Student: The target is large ribosomal subunit protein uL29 from Berkelbacteria bacterium: MSQSNKFLTSIRKYDPKKLTEEIGKRNEAIRTLRFDLGFGTVSSLKDLRVARRELAQLKTVLKEKSLAETK

The starting nanobody, numbered sequentially, is: DVQLQASGGGSVQAGGSLRLSCVASQNIDSFSFMGWYRQVPGSQRERVALINSAGTELAGSVEGRFTISRDNAKNSIYLQMNNLKPEDSAVYYCRAVSSAAYWGQGTQVTVSS

Predicted starting complex, target first:
């Protein structure tokens, strides 16, 4: 949710623990949505695309915070 | 087991407003996201709006007219629908996704011209 700049701005305020929790939720959601698509629930396709994008963004921000900590 | 209770549907004239509510049986922060979907008989369910703790997303057809919000204390999400059009008429469903996908029962929205 949804627009890239707004989502990134929001999650950059999260600490690493919160980021890790949100990554876990996205992994769960992706598994659930893939299962739903197998049963023909096509409305899940757009939701799956959003979940995958957010997962990638969360992982990026977590890595950025990890690198900043080591500097 | 998660239960979602949707309410707030009804009949209005074009240009009118309605507010849908969905109450979850558990803390909504535990979900990856929640959202509103709508369906006209014979068609697939269409995503209207999504929300989580980090933000919202609206379908292009409703952007500028609908707003989605959440109230964690009440375990609820809301869909404020303004400037309603006849094409917004549908059954609206609340959804929550985590380790499983959950649907509420539908609430009918009917917009008369």

Tutor: Every structure and binding verdict here comes from computation, not from experiment.

Student: What does mutating the binder's Phe33 to Tyr do?

Tutor: It is predicted to strengthen binding. The starting design has no reliable placement, whereas Tyr33, in CDR1, hydrogen-bonds to target Arg26 and Glu54 and packs against them, Ala29, Val50 and Ala51. The added hydroxyl plausibly anchors the ring. This mutant becomes the parent sequence.

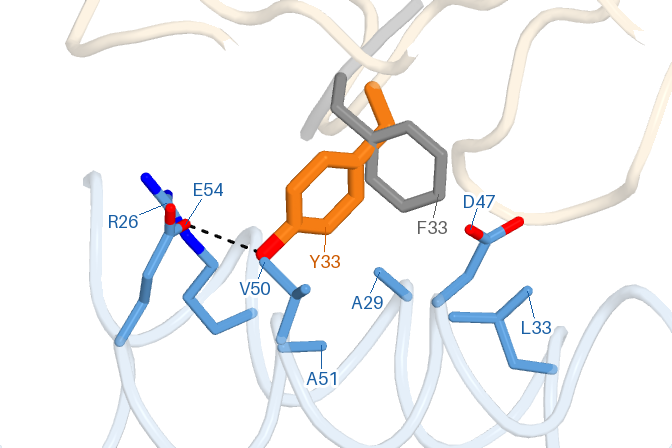
Phe33 (gray) to Tyr (orange), with target residues in blue, including Arg26, Val50 and Glu54. Throughout, dashed lines are the polar contacts of just the one model drawn; a bond that most other predictions lack is treated as absent in the text.

Student: And Ser98 to Gly?

Tutor: Predicted binding is essentially unchanged, so the parent sequence stays. This CDR3 position hydrogen-bonds to target Thr32 through its backbone, which glycine does too.

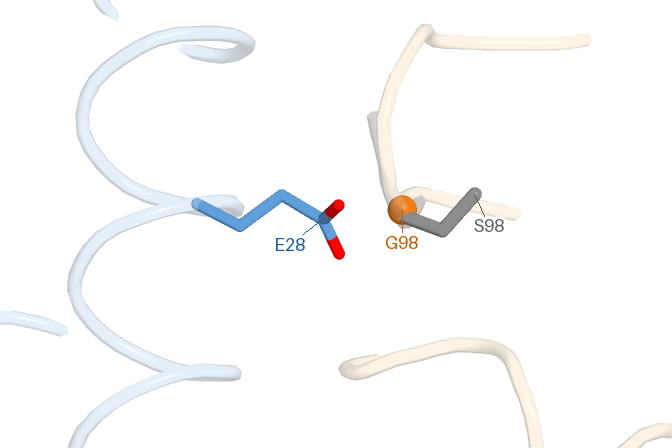
Ser98 to Gly, near target Glu28.

Student: Leu50 to Ile?

Tutor: The predicted effect is neutral. Either hydrophobic side chain at this CDR2 position rests against target Val50. The binder's Tyr33 trades target Arg26 and Ala29 for Leu33 and Asp47, with no net benefit. Leucine stays.

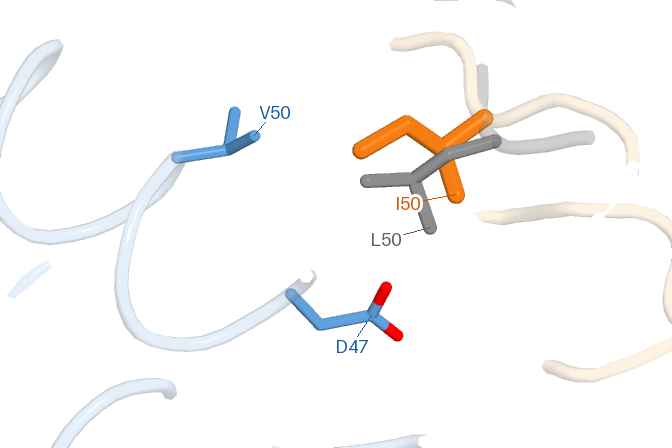
Leu50 to Ile, with target Asp47 and Val50.

Student: What about Ala101 to Arg?

Tutor: Predicted binding is reduced. Ala101 in CDR3 only grazes target Thr32 and Asp36, and with arginine the binder cannot be placed reliably. The long, charged side chain may fit poorly there.

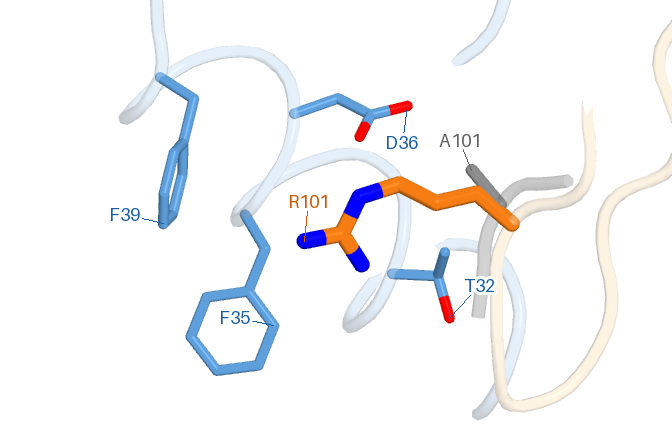
Ala101 to Arg, with target Thr32, Phe35, Asp36 and Phe39.

Student: Ala54 to Val?

Tutor: The two are about level by the score, so alanine stays. Both lean on target Phe7 from CDR2, and extra hydrophobic bulk apparently adds little.

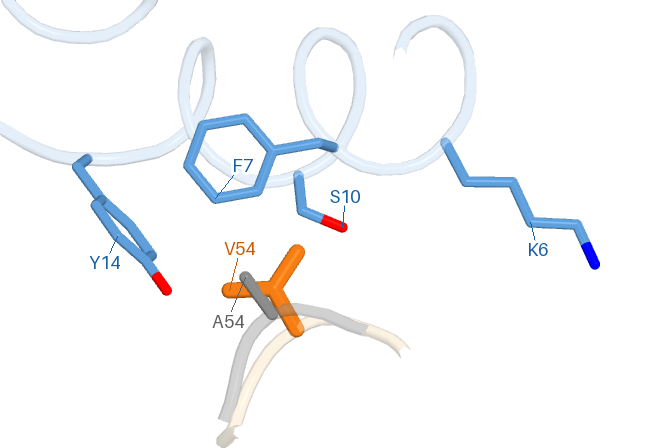
Ala54 to Val, with target Phe7, Ser10 and Tyr14.

Student: How about Leu50 to Val, Glu57 to Asp, Ser98 to Arg and Ser99 to Asp together?

Tutor: The predicted effect is strongly negative. In the parent sequence, Leu50 meets target Val50, Glu57 forms a salt bridge with target Arg53, and both serine backbones bond to target Thr32. The mutant has no convincing placement. Shorter side chains at 50 and 57 might not reach, but no single mutation can be blamed.

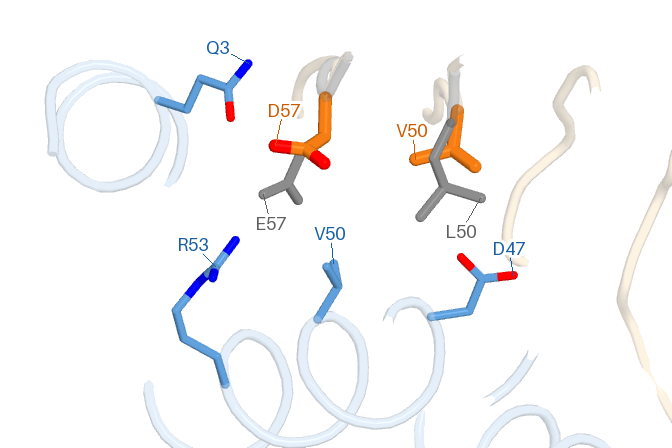
Glu57 to Asp and Leu50 to Val, overlaid on the earlier pose, with target Val50 and Arg53.

Student: Ser32 to Ala?

Tutor: Predicted binding is improved, and Ala32 joins the parent sequence. This CDR1 residue gives up a hydrogen bond to the backbone of target Lys25 but still packs against that residue, while binder Ser99 loses touch with target Glu28. These losses don't explain the gain, though a methyl group may suit lysine's hydrocarbon stem.

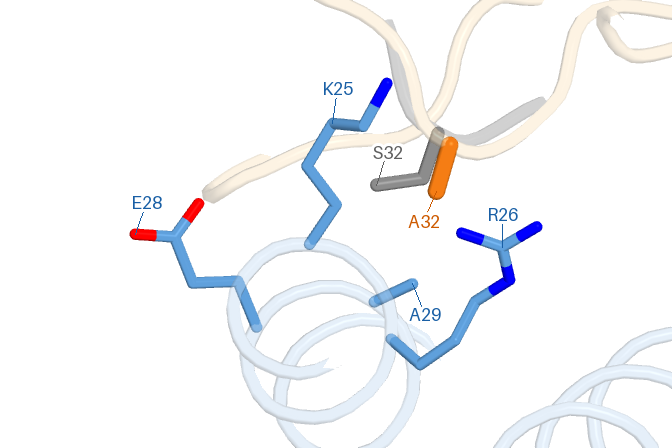
Ser32 to Ala, with target Lys25, Arg26, Glu28 and Ala29.

Student: What if we now revert Tyr33 to Phe?

Tutor: That is predicted to weaken binding, so tyrosine stays. The hydrogen bonds to target Arg26 and Glu54 vanish, and the ring lies against Leu33 and Asp47 instead. This supports the idea that the hydroxyl positions it.

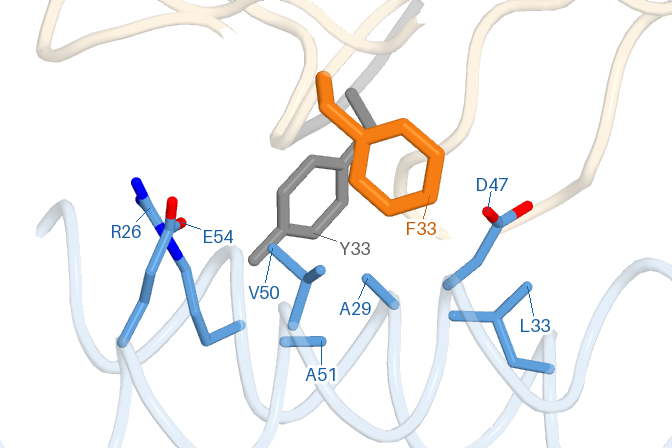
Tyr33 to Phe, with target Arg26, Leu33, Asp47 and Glu54.

Student: Leu50 to Met?

Tutor: This mutant is far inferior by the score. Leucine sits against target Val50, but methionine leaves the complex uncertain. Since isoleucine is tolerated, a compact, branched shape may matter beyond hydrophobicity.

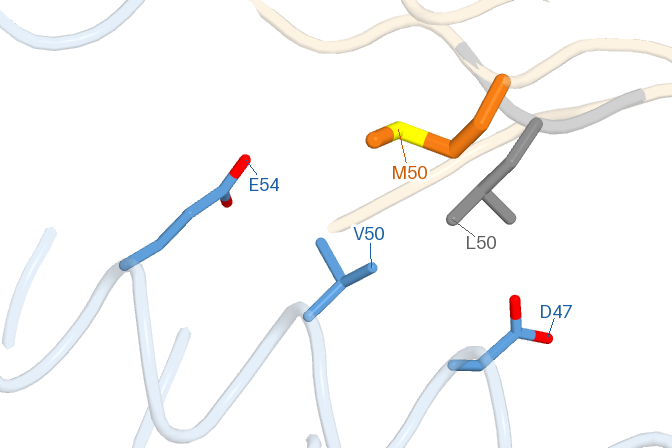
Leu50 to Met, with target Asp47, Val50 and Glu54.

Student: Asp29 to Tyr, Phe31 to Thr, Ser98 to His and Ser99 to Tyr?

Tutor: Predicted binding is greatly reduced. Beforehand, the Asp29 backbone bonds to target Lys25, Phe31 brushes that lysine, and the serine backbones bond to target Thr32. Afterwards, no dependable arrangement emerges. The new rings may crowd the target helix, but their effects can't be separated.

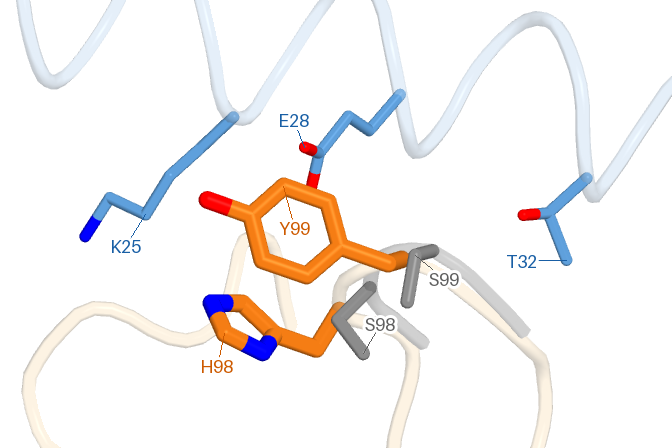
Ser99 to Tyr and Ser98 to His, overlaid on the earlier pose, with target Lys25, Glu28 and Thr32.

Student: Gly55 to Val, Glu57 to Asp, Arg95 to Phe and Ala100 to Lys?

Tutor: Together they are predicted to weaken binding sharply, and the binder has no settled position. Arg95 in CDR3 normally forms salt bridges with target Asp36 and Asp47 and a hydrogen bond with Ser44, which phenylalanine cannot do. That is a plausible cause, but the partners of target Arg53 and Thr32, Glu57 and Ala100, change too.

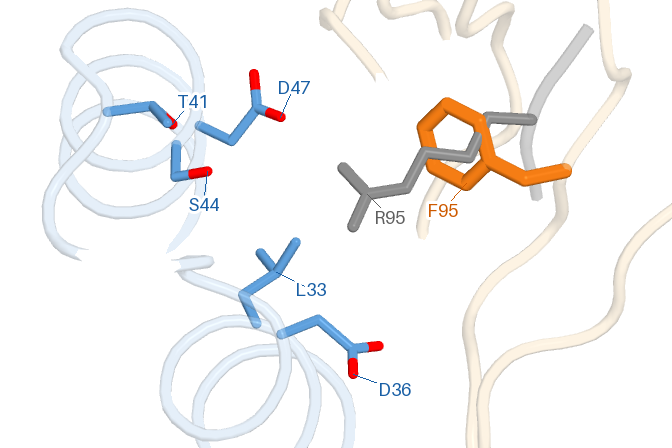
Arg95 to Phe, with target Asp36, Ser44 and Asp47.

Student: Thr56 to Ile?

Tutor: Predicted binding is about the same, and threonine stays. A backbone hydrogen bond from this CDR2 residue simply moves from target Gln3 to Ser2.

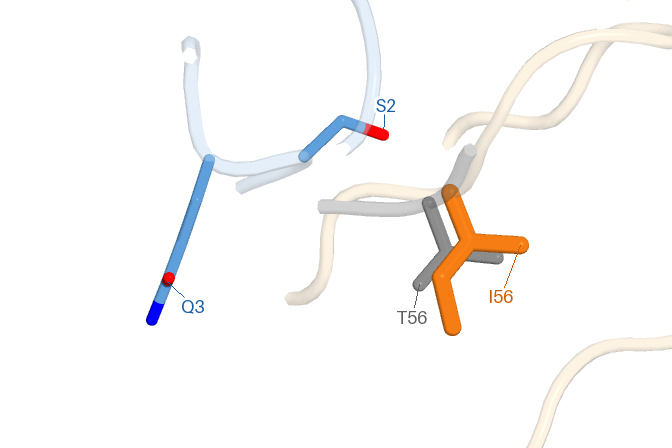
Thr56 to Ile, with target Ser2 and Gln3.

Student: What of Ser30 to Arg, Tyr33 to Ala, Ser53 to Thr and Ser98 to Phe?

Tutor: The predicted effect is heavily negative, with no trustworthy complex. Ser30 and Ser53 only skim the target, and Ser98 bonds through its backbone. Losing Tyr33's ring and hydroxyl is therefore the natural suspect, although this mutant doesn't isolate it.

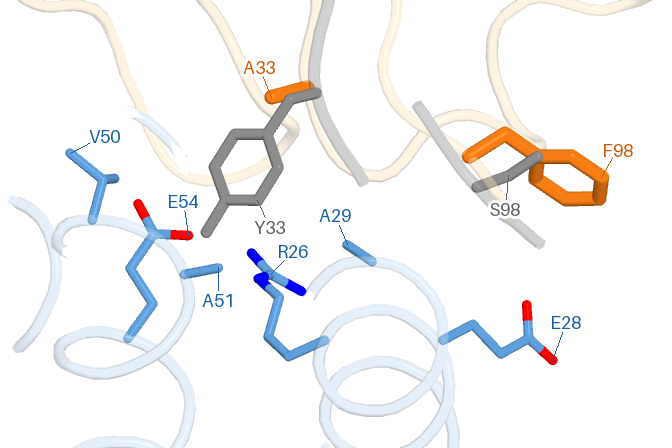
Tyr33 to Ala and Ser98 to Phe, with target Arg26, Glu28, Val50 and Glu54.

Student: Tyr33 to His, Leu50 to Tyr, Arg95 to Tyr and Ala100 to Tyr?

Tutor: By the score, that combination is far inferior, and its placement is unresolved. It alters the Tyr33 anchor, the contact with target Val50 and the salt bridges to target Asp36 and Asp47 at once, so any of these could contribute.

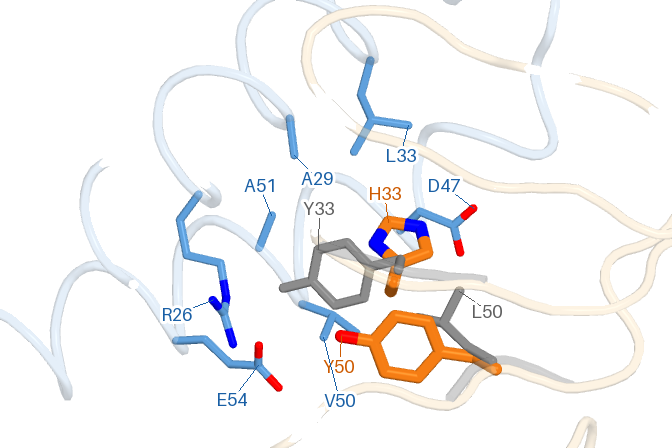
Tyr33 to His and Leu50 to Tyr, overlaid on the earlier pose, with target Arg26, Asp47, Val50 and Glu54.

Student: Ala32 to Trp?

Tutor: Predicted binding is much reduced. Alanine tucks against target Lys25, while the tryptophan mutant finds no clear fit. There is probably room for only a small side chain.

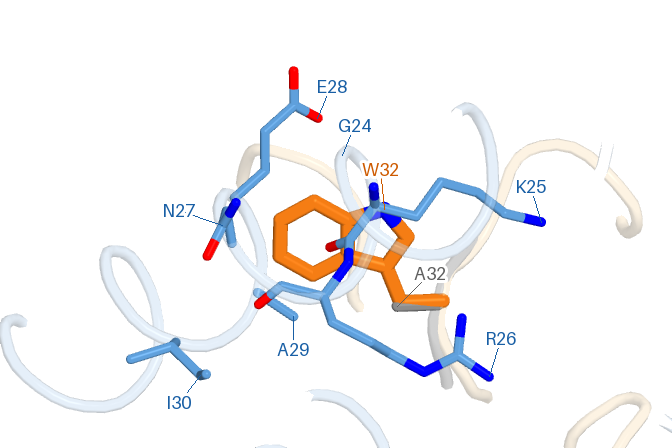
Ala32 to Trp, overlaid on the earlier pose, with target Gly24 through Ile30.

Student: Thr56 to Ser?

Tutor: The predicted effect is negligible, and the parent sequence stays. Threonine's backbone bond to target Gln3 goes and serine makes no lasting contact, which suggests that bond is dispensable.

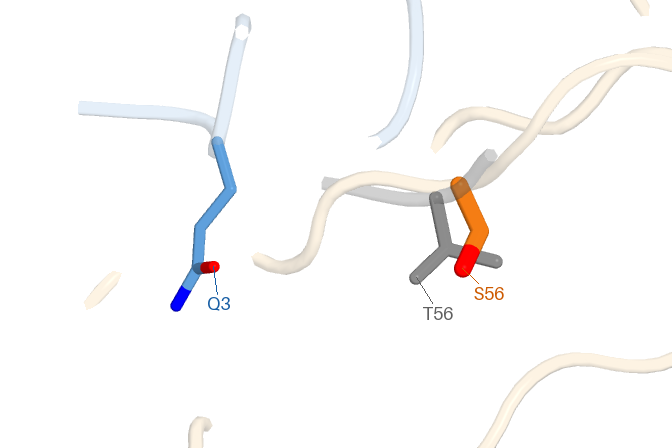
Thr56 to Ser, with target Gln3.

Student: Ala54 to Asp?

Tutor: This mutant is superior by the score and becomes the parent sequence. Alanine touches only target Phe7. Aspartate keeps that contact, hydrogen-bonds to Ser10 and Tyr14, and forms a salt bridge with Arg26. Those bonds, unavailable to valine, seem to outweigh the like charge of nearby target Glu22 and the loss of binder Arg95's bond to target Ser44.

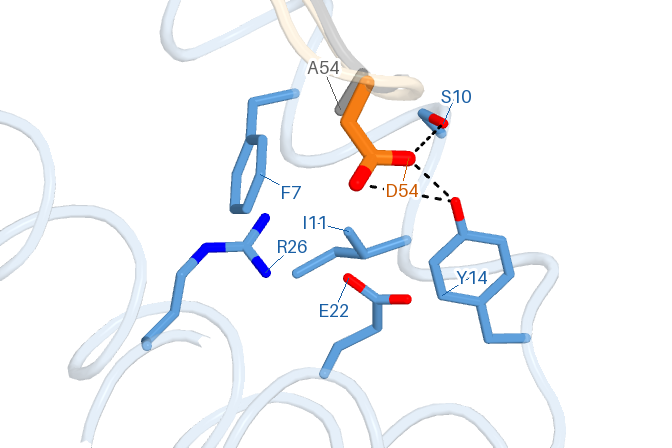
Ala54 to Asp, with target Phe7, Ser10, Tyr14, Glu22 and Arg26.

Student: And Leu50 to Tyr on its own?

Tutor: It is predicted to weaken binding greatly, even though tyrosine still touches target Val50 and adds a hydrogen bond to Glu54. Binder Tyr33 loses its packing with target Arg26, Ala29 and Val50, turning to Leu33 and Asp47. The larger ring may displace it, but isoleucine causes a similar shift harmlessly, so the contacts are only a partial explanation.

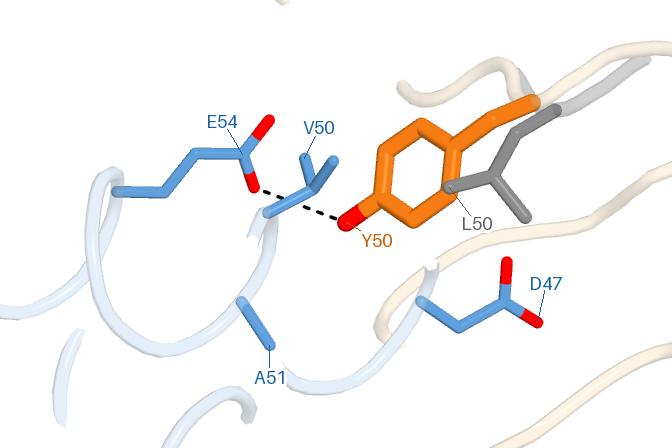
Leu50 to Tyr, with target Asp47, Val50, Ala51 and Glu54.

Student: Thr56 to Ile, Leu58 to Tyr, Ser98 to Gly and Ala101 to Gln?

Tutor: The predicted effect is positive, and all four are kept. Gln101 packs against target Thr32 and Asp36, which alanine hardly reaches, and hydrogen-bonds to Asp36. Ile56 only brushes target Ser2, position 58 still has no steady contact, and Gly98 keeps its backbone bond. Binder Arg95 also regains target Ser44. Gln101 is a likely contributor, since Ile56 and Gly98 are each neutral in earlier parent sequences, but no mutant isolates it.

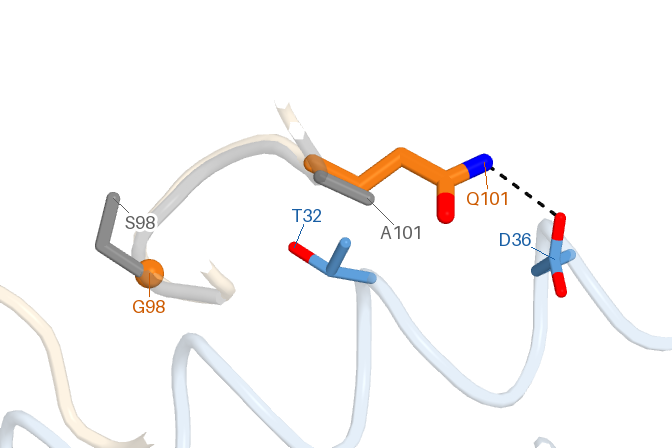
Ser98 to Gly and Ala101 to Gln, with target Thr32 and Asp36.

Student: Which design is best overall?

Tutor: That last mutant, which is far superior to the start by the score and has a confidently predicted interface: DVQLQASGGGSVQAGGSLRLSCVASQNIDSFAYMGWYRQVPGSQRERVALINSDGIEYAGSVEGRFTISRDNAKNSIYLQMNNLKPEDSAVYYCRAVGSAQYWGQGTQVTVSS

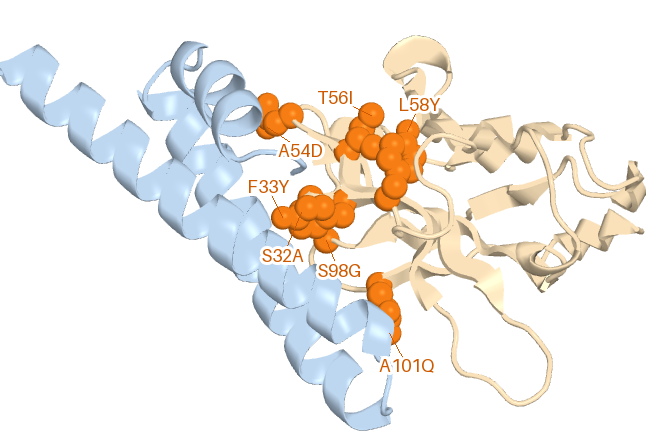
The final complex, with the target pale blue, the binder pale orange and side chains that differ from the start as orange spheres.

Student: So what does this target want from a binder?

Tutor: The predictions favor tyrosine at 33, packed among target Arg26, Ala29, Val50 and Ala51 and bonded to Glu54. Nearby, they favor a small alanine at 32 and a branched leucine or isoleucine at 50.

Around that core, the preferred design matches charges: binder Asp54 with target Arg26, binder Glu57 with target Arg53, and binder Arg95 with target Asp36 and Asp47, though 57 and 95 are never mutated alone. The CDR3 backbone holds target Thr32, glutamine at 101 may help, and position 56 is tolerant.

The predictions argue against removing the Tyr33 hydroxyl, and against tryptophan at 32, methionine or tyrosine at 50, and arginine at 101.